# A minibinder on the surface of archaeal ribosomal protein L30

The surface we are looking at belongs to the archaeal 50S ribosomal protein L30. The binder covers a loop, the start of the next helix and a neighboring lysine-rich turn. The patch is mostly positive, with an exposed isoleucine and an aspartate in the middle.

The target sequence is: MSKLVAVKVRGSIDANQKVKKTLQTLGLEKKNQARVMEDTDSNKGNMQQAKDYIAYGEVSDDFAEEIGEVGETVSLSPPSGGFKSTKRQYHQGGSLGNRDDMESLLKKMN

Our starting binder, 71 residues long, is: SEEEEEYQRFVQDFFDEHFSPLARQFMRAAGVEEPTDDEEDDFDEAINRSPEYRELMRRFDEAEEEWRRER

Every structure and binding effect here is a computed prediction, with nothing measured.

The binder's first helix lies against target I13, Q17, K18 and K20. Its acidic second helix follows target R10 to I13 and forms salt bridges with target lysines. This design is the current lead as we begin, and all replacements are in the binder.

## The acidic helix and its neighbors

Our first candidate has Q to W at position 8, F to E at 19 and D to Q at 37. The prediction places it far below the current lead. No reliable pose emerges, so we can only reason from the old contacts. Glutamine cannot keep D37's salt bridge to target K31, and the residues resting on target K18 and K20 change too.

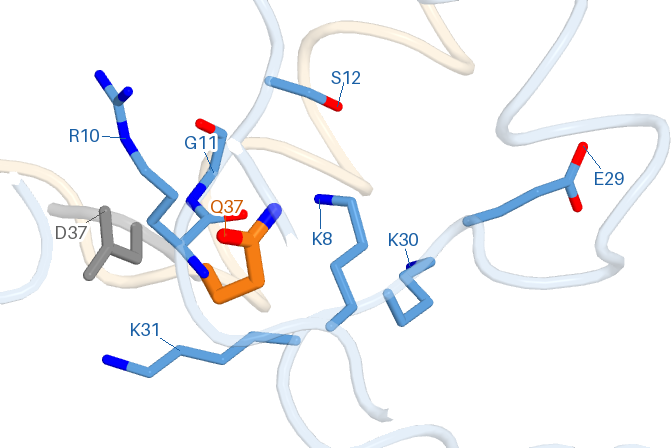
D to Q at position 37, overlaid on the earlier pose near target R10, G11 and K31, with the old side chain gray, the new one orange and target residues blue. Throughout, dashed lines are the polar contacts of just the one model drawn; the text follows the consensus of the predictions, so the two can differ.

With E to L at position 40, D to L at 42 and D to E at 44, affinity will probably fall sharply. The complex cannot be placed with confidence. Binder E40 and D44 hydrogen-bonded to the target loop's backbone, and D42 paired with target K30. Leucine side chains can do neither job.

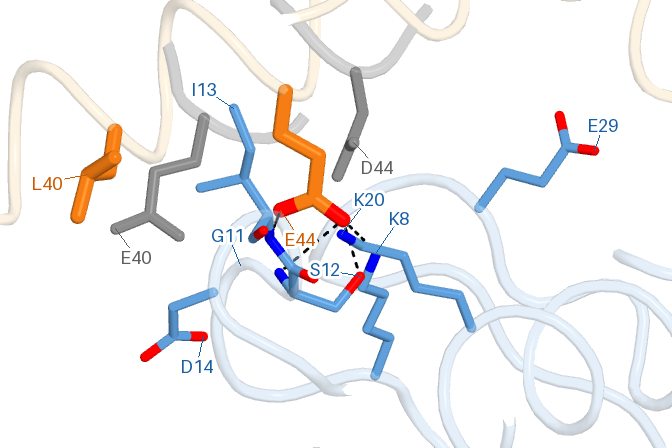
E to L at position 40 and D to E at 44, near target S12, I13 and K20.

Next come Q to D at position 8, F to H at 15 and E to R at 40. Predicted affinity goes down. Binder D8 gains a salt bridge to target K18, H15 trades target Q17 for N16, and R40 pairs with target D14. However, R40 sits near the like charge of target R10 and lacks the glutamate's backbone hydrogen bonds, while binder D37 lets go of target G11. Those losses may outweigh the new pairs.

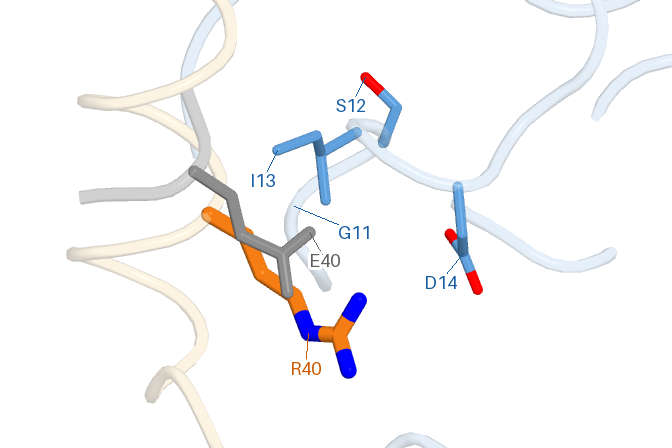
E to R at position 40, beside target G11 to D14.

After F to M at position 19, D to R at 41 and E to Q at 45, modelled binding deteriorates badly. There is no dependable pose. Binder D41 and E45 had paired with target K8 and K30, so an arginine among those lysines plausibly turns attraction into repulsion.

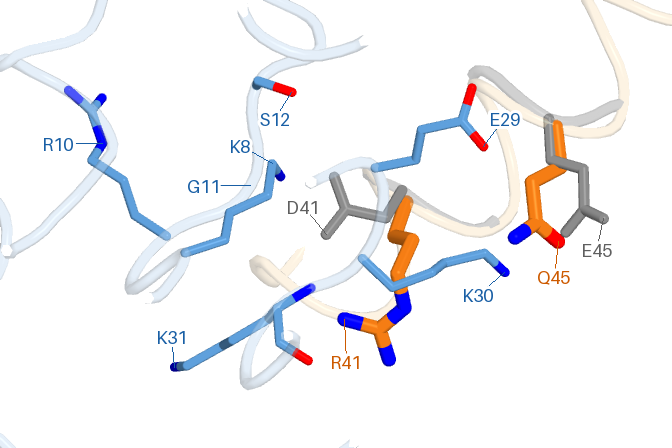
D to R at position 41 and E to Q at 45, overlaid on the earlier pose near target K8, K30 and K31.

The candidate with F to L at position 19, D to R at 37 and E to P at 45 is expected to lose much of its affinity. Its placement is unresolved. It gives up the acids that paired with target K30 and K31, and proline may also disturb the second helix.

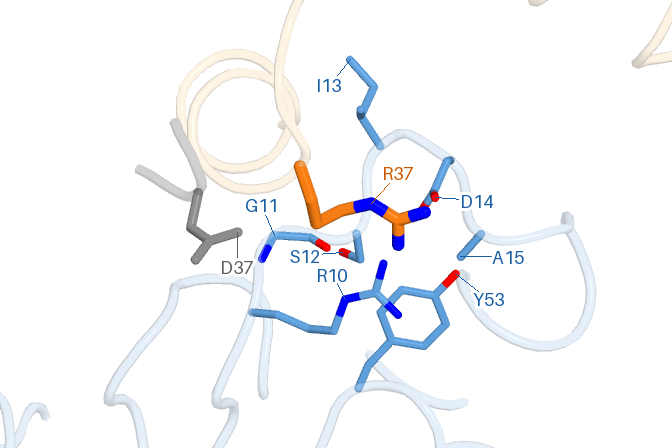
D to R at position 37, overlaid on the earlier pose near target R10 and G11.

## Around target I13

Introduced alone, A to V at position 23 is a large predicted setback. The alanine sat against target I13, and with valine no convincing pose is found. Crowding in this arrangement is possible, but the contacts do not settle it.

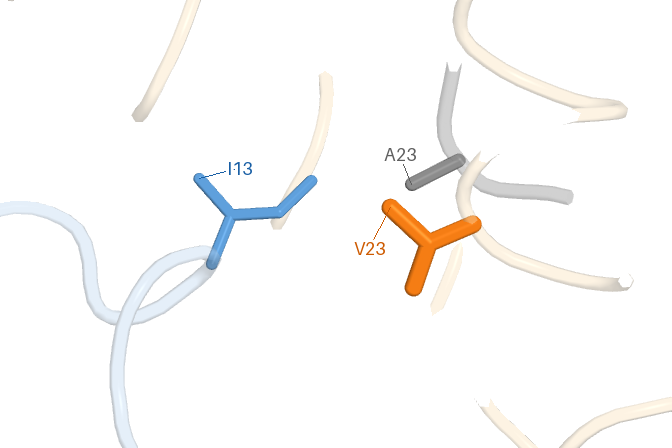
A to V at position 23, next to target I13.

Now take A to P at position 23, F to W at 43 and I to M at 47. The calculation puts this well below the current lead. All three original residues lay near target I13, the last two only grazing it. Without a trustworthy pose, we can only suspect a proline kink or excess bulk.

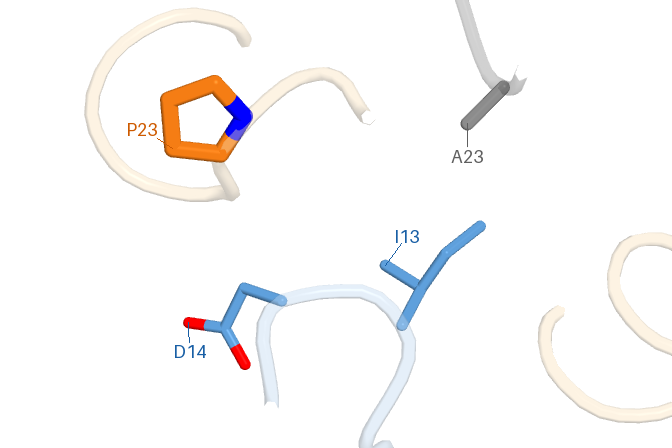
A to P at position 23, overlaid on the earlier pose near target I13 and D14.

Given V to S at position 11, E to T at 40 and M to L at 57, affinity is likely to drop steeply. The binder finds no settled position. Serine offers less surface than the valine that met target Q17, and threonine may be too short for E40's hydrogen bonds to the target backbone.

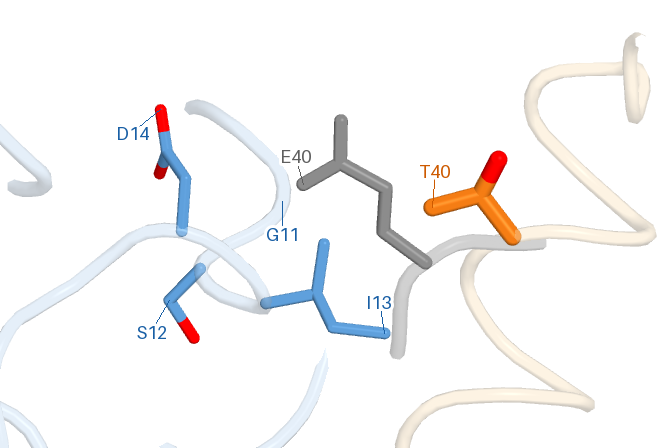
E to T at position 40, overlaid on the earlier pose near target G11 to D14.

## From target K8 to D14

Here we combine F to H at position 15, E to R at 40 and D to F at 41. Predicted affinity goes up, and this becomes the current lead. The pose shifts. Where binder D41 made polar links, F41 lies against target K8 to G11, K30 and K31. Lysine and arginine have long hydrocarbon stems, so even a charged patch can seat an aromatic ring.

Binder R40 pairs with target D14 and hydrogen-bonds to the backbone of target G11. Binder H15 leaves target Q17 for D14, N16 and the backbone of A15. We saw H15 and R40 in the third candidate, which points toward F41 as the difference, although that candidate also changed position 8.

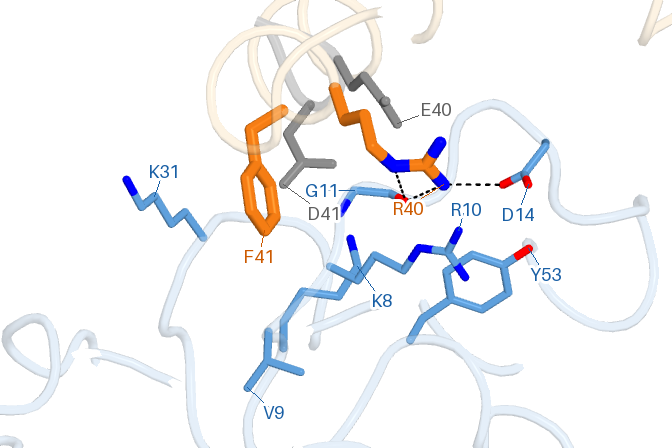
D to F at position 41 and E to R at 40, among target K8 to G11, D14 and K31.

After R to K at position 40, computed binding is much weaker. The charge is unchanged, yet the salt bridge to target D14 and the hydrogen bond to target G11 disappear, while target R10 remains close. Arginine's broad, forked tip apparently reaches both partners in a way lysine cannot.

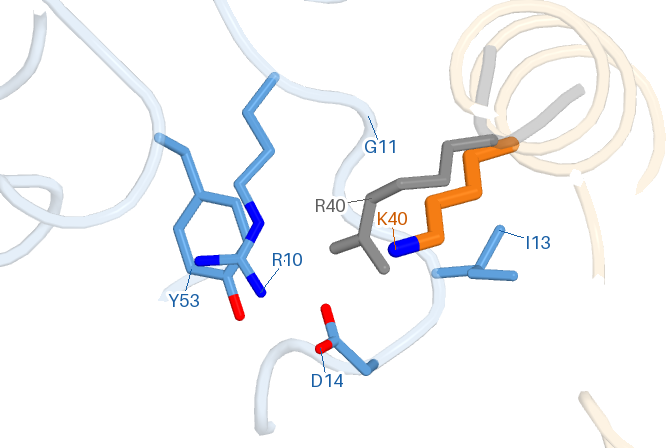
R to K at position 40, near target R10, G11 and D14.

## The edge at target Q17 and K18

The candidate with M to I at position 57 is expected to gain affinity, and it takes over as the current lead. In the binder's third helix, methionine rested on target Q17, which isoleucine only brushes. Binder D37 picks up target T86, but other contacts vanish, so the interface does not explain the gain.

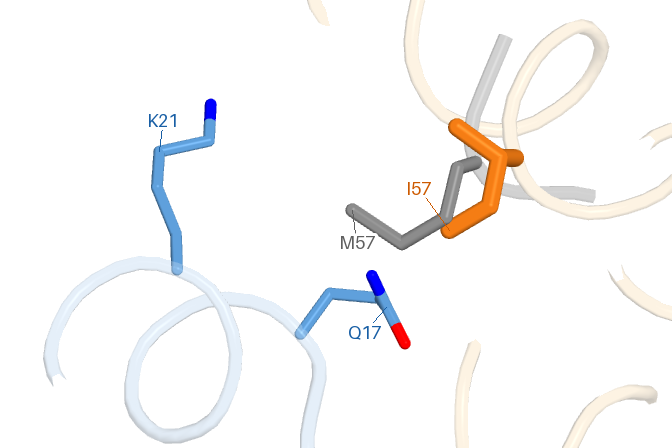
M to I at position 57, near target Q17 and K21.

Together, Q to D at position 8, A to V at 23 and E to Q at 39 are a predicted improvement, and all three are carried forward. Binder D8 turns simple contact with target K18 into a salt bridge, as binder E4 loses its own. Position 39 has no steady partner either way. Valine now packs against target I13, from which alanine had drifted. The earlier pose shift may have made room for it, though we cannot apportion credit among the three.

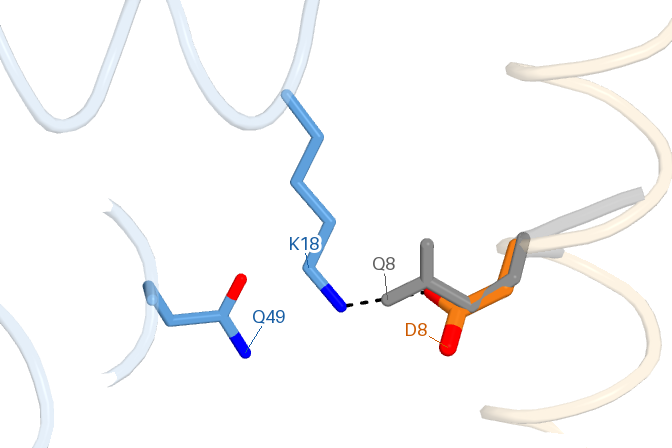
Q to D at position 8, near target K18 and Q49.

## Target D14 and the flanking loop

We turn to F to Y at position 19, R to M at 40 and F to R at 43. The model places this far beneath the current lead. Binder Y19 leaves target Q17 and hydrogen-bonds to target I13 and K20, while position 43 still only skims I13. Methionine keeps just the I13 contact, and binder H15 also loses target D14. Releasing that aspartate is a likely cost.

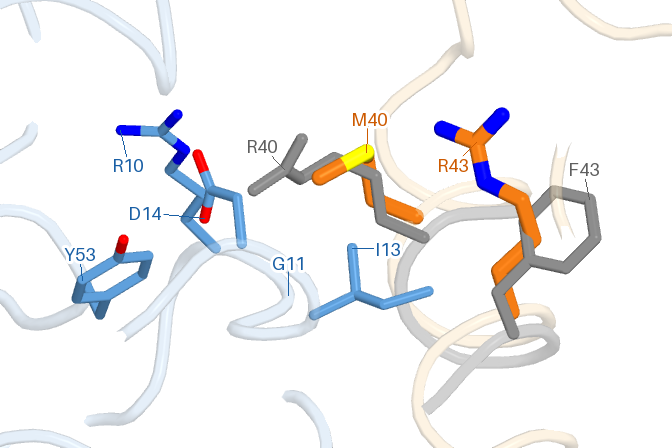
R to M at position 40 and F to R at 43, near target G11, I13 and D14.

With D to E at position 8, R to K at 40 and Y to F at 53, affinity will probably decrease greatly. The pose moves, and binder E8 loses target K18, though F53 still meets target K20. Binder K40 and H15 both lose target D14, echoing the lone lysine replacement.

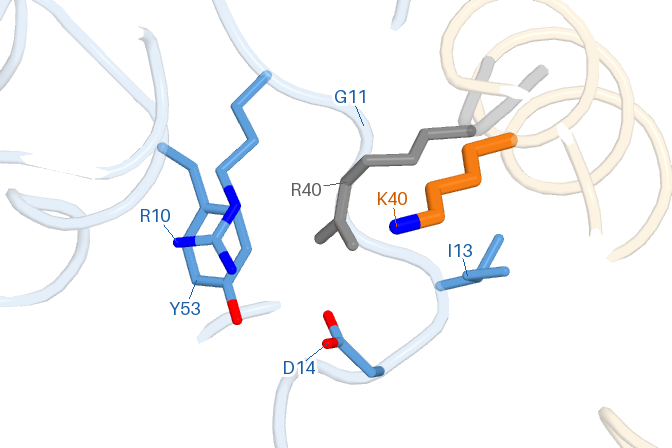
R to K at position 40, beside target G11, I13 and D14.

For H to Y at position 15, F to D at 41 and D to E at 44, predicted affinity is sharply down. No credible pose remains. The ring at 41 is gone, tyrosine may not fit histidine's place by target D14, and a longer acid may miss the backbone of target S12 and I13.

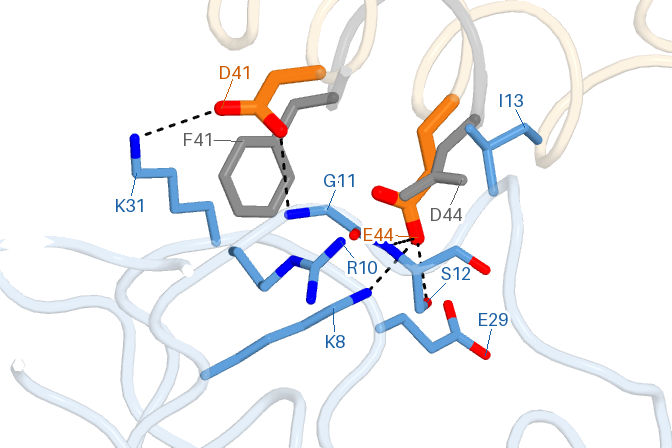
D to E at position 44 and F to D at 41, near target K8, S12, I13 and K31.

Following F to V at position 19, F to W at 43 and D to F at 44, modelled binding deteriorates severely. The docking is uncertain. A phenylalanine side chain cannot accept D44's hydrogen bonds from the target loop, and valine may fall short of target Q17.

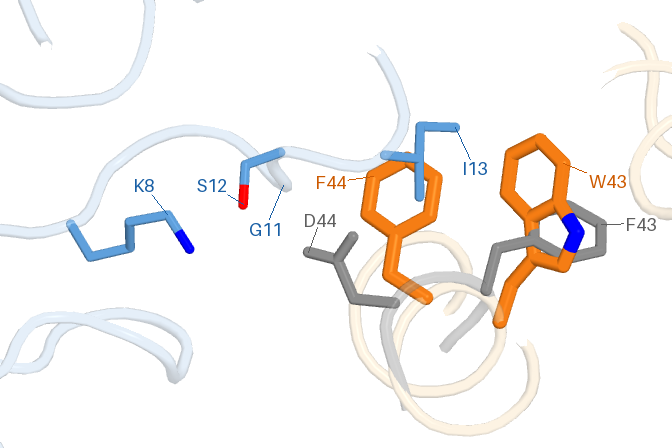
D to F at position 44 and F to W at 43, overlaid on the earlier pose near target S12 and I13.

The candidate with H to F at position 15, Q to E at 39 and F to D at 41 is expected to bind far more weakly. It yields no firm pose. All three restore starting residues, but R40 remains. The arginine may depend on H15's hold on target D14 and F41's broad packing.

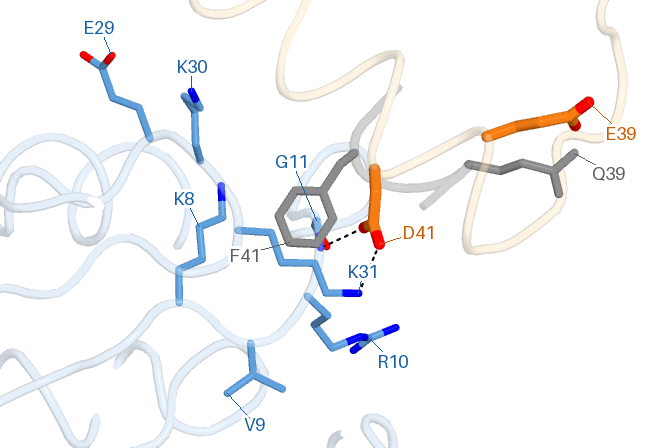
F to D at position 41 and Q to E at 39, near target K8 to G11, K30 and K31.

## What this surface asks of a binder

The best design overall is the twelfth candidate, with a confidently modelled interface and predicted binding far better than at the start.

Its sequence is: SEEEEEYDRFVQDFHDEHFSPLVRQFMRAAGVEEPTDDQRFDFDEAINRSPEYRELIRRFDEAEEEWRRER

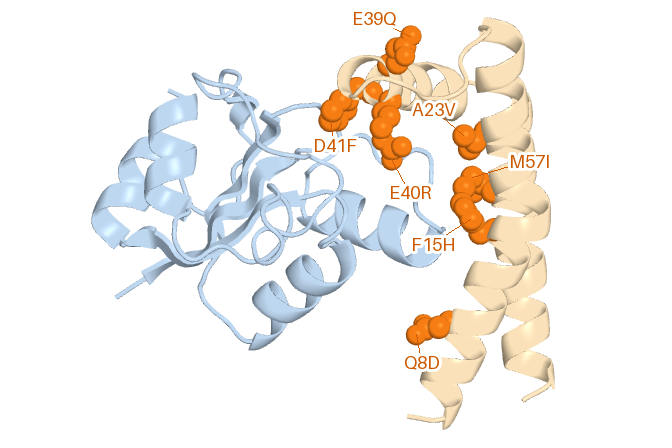
The final complex, with the target pale blue, the binder pale orange and side chains that differ from the start as orange spheres.

The predictions favor a core of four binder residues. Position 41 offers an aromatic ring to the stems of target K8, R10, K30 and K31. Position 40 needs arginine for target D14 and G11, with histidine at 15 holding D14 from the first helix. Position 44 keeps a short acid against the backbone of target S12 and I13, although it is only ever replaced alongside other residues.

Around that core, the favored design has aspartate at 8 for target K18, acids at 37 and 38 for target T86 and K31, and phenylalanine at 19 on target Q17. It prefers isoleucine to methionine at 57, and accepts valine at 23 in the shifted pose.

The predictions argue against lysine at 40 and against combinations that strip the second helix of acids without supplying new packing. Above all, they discourage pulling apart H15, R40 and F41, which appear to work as a unit.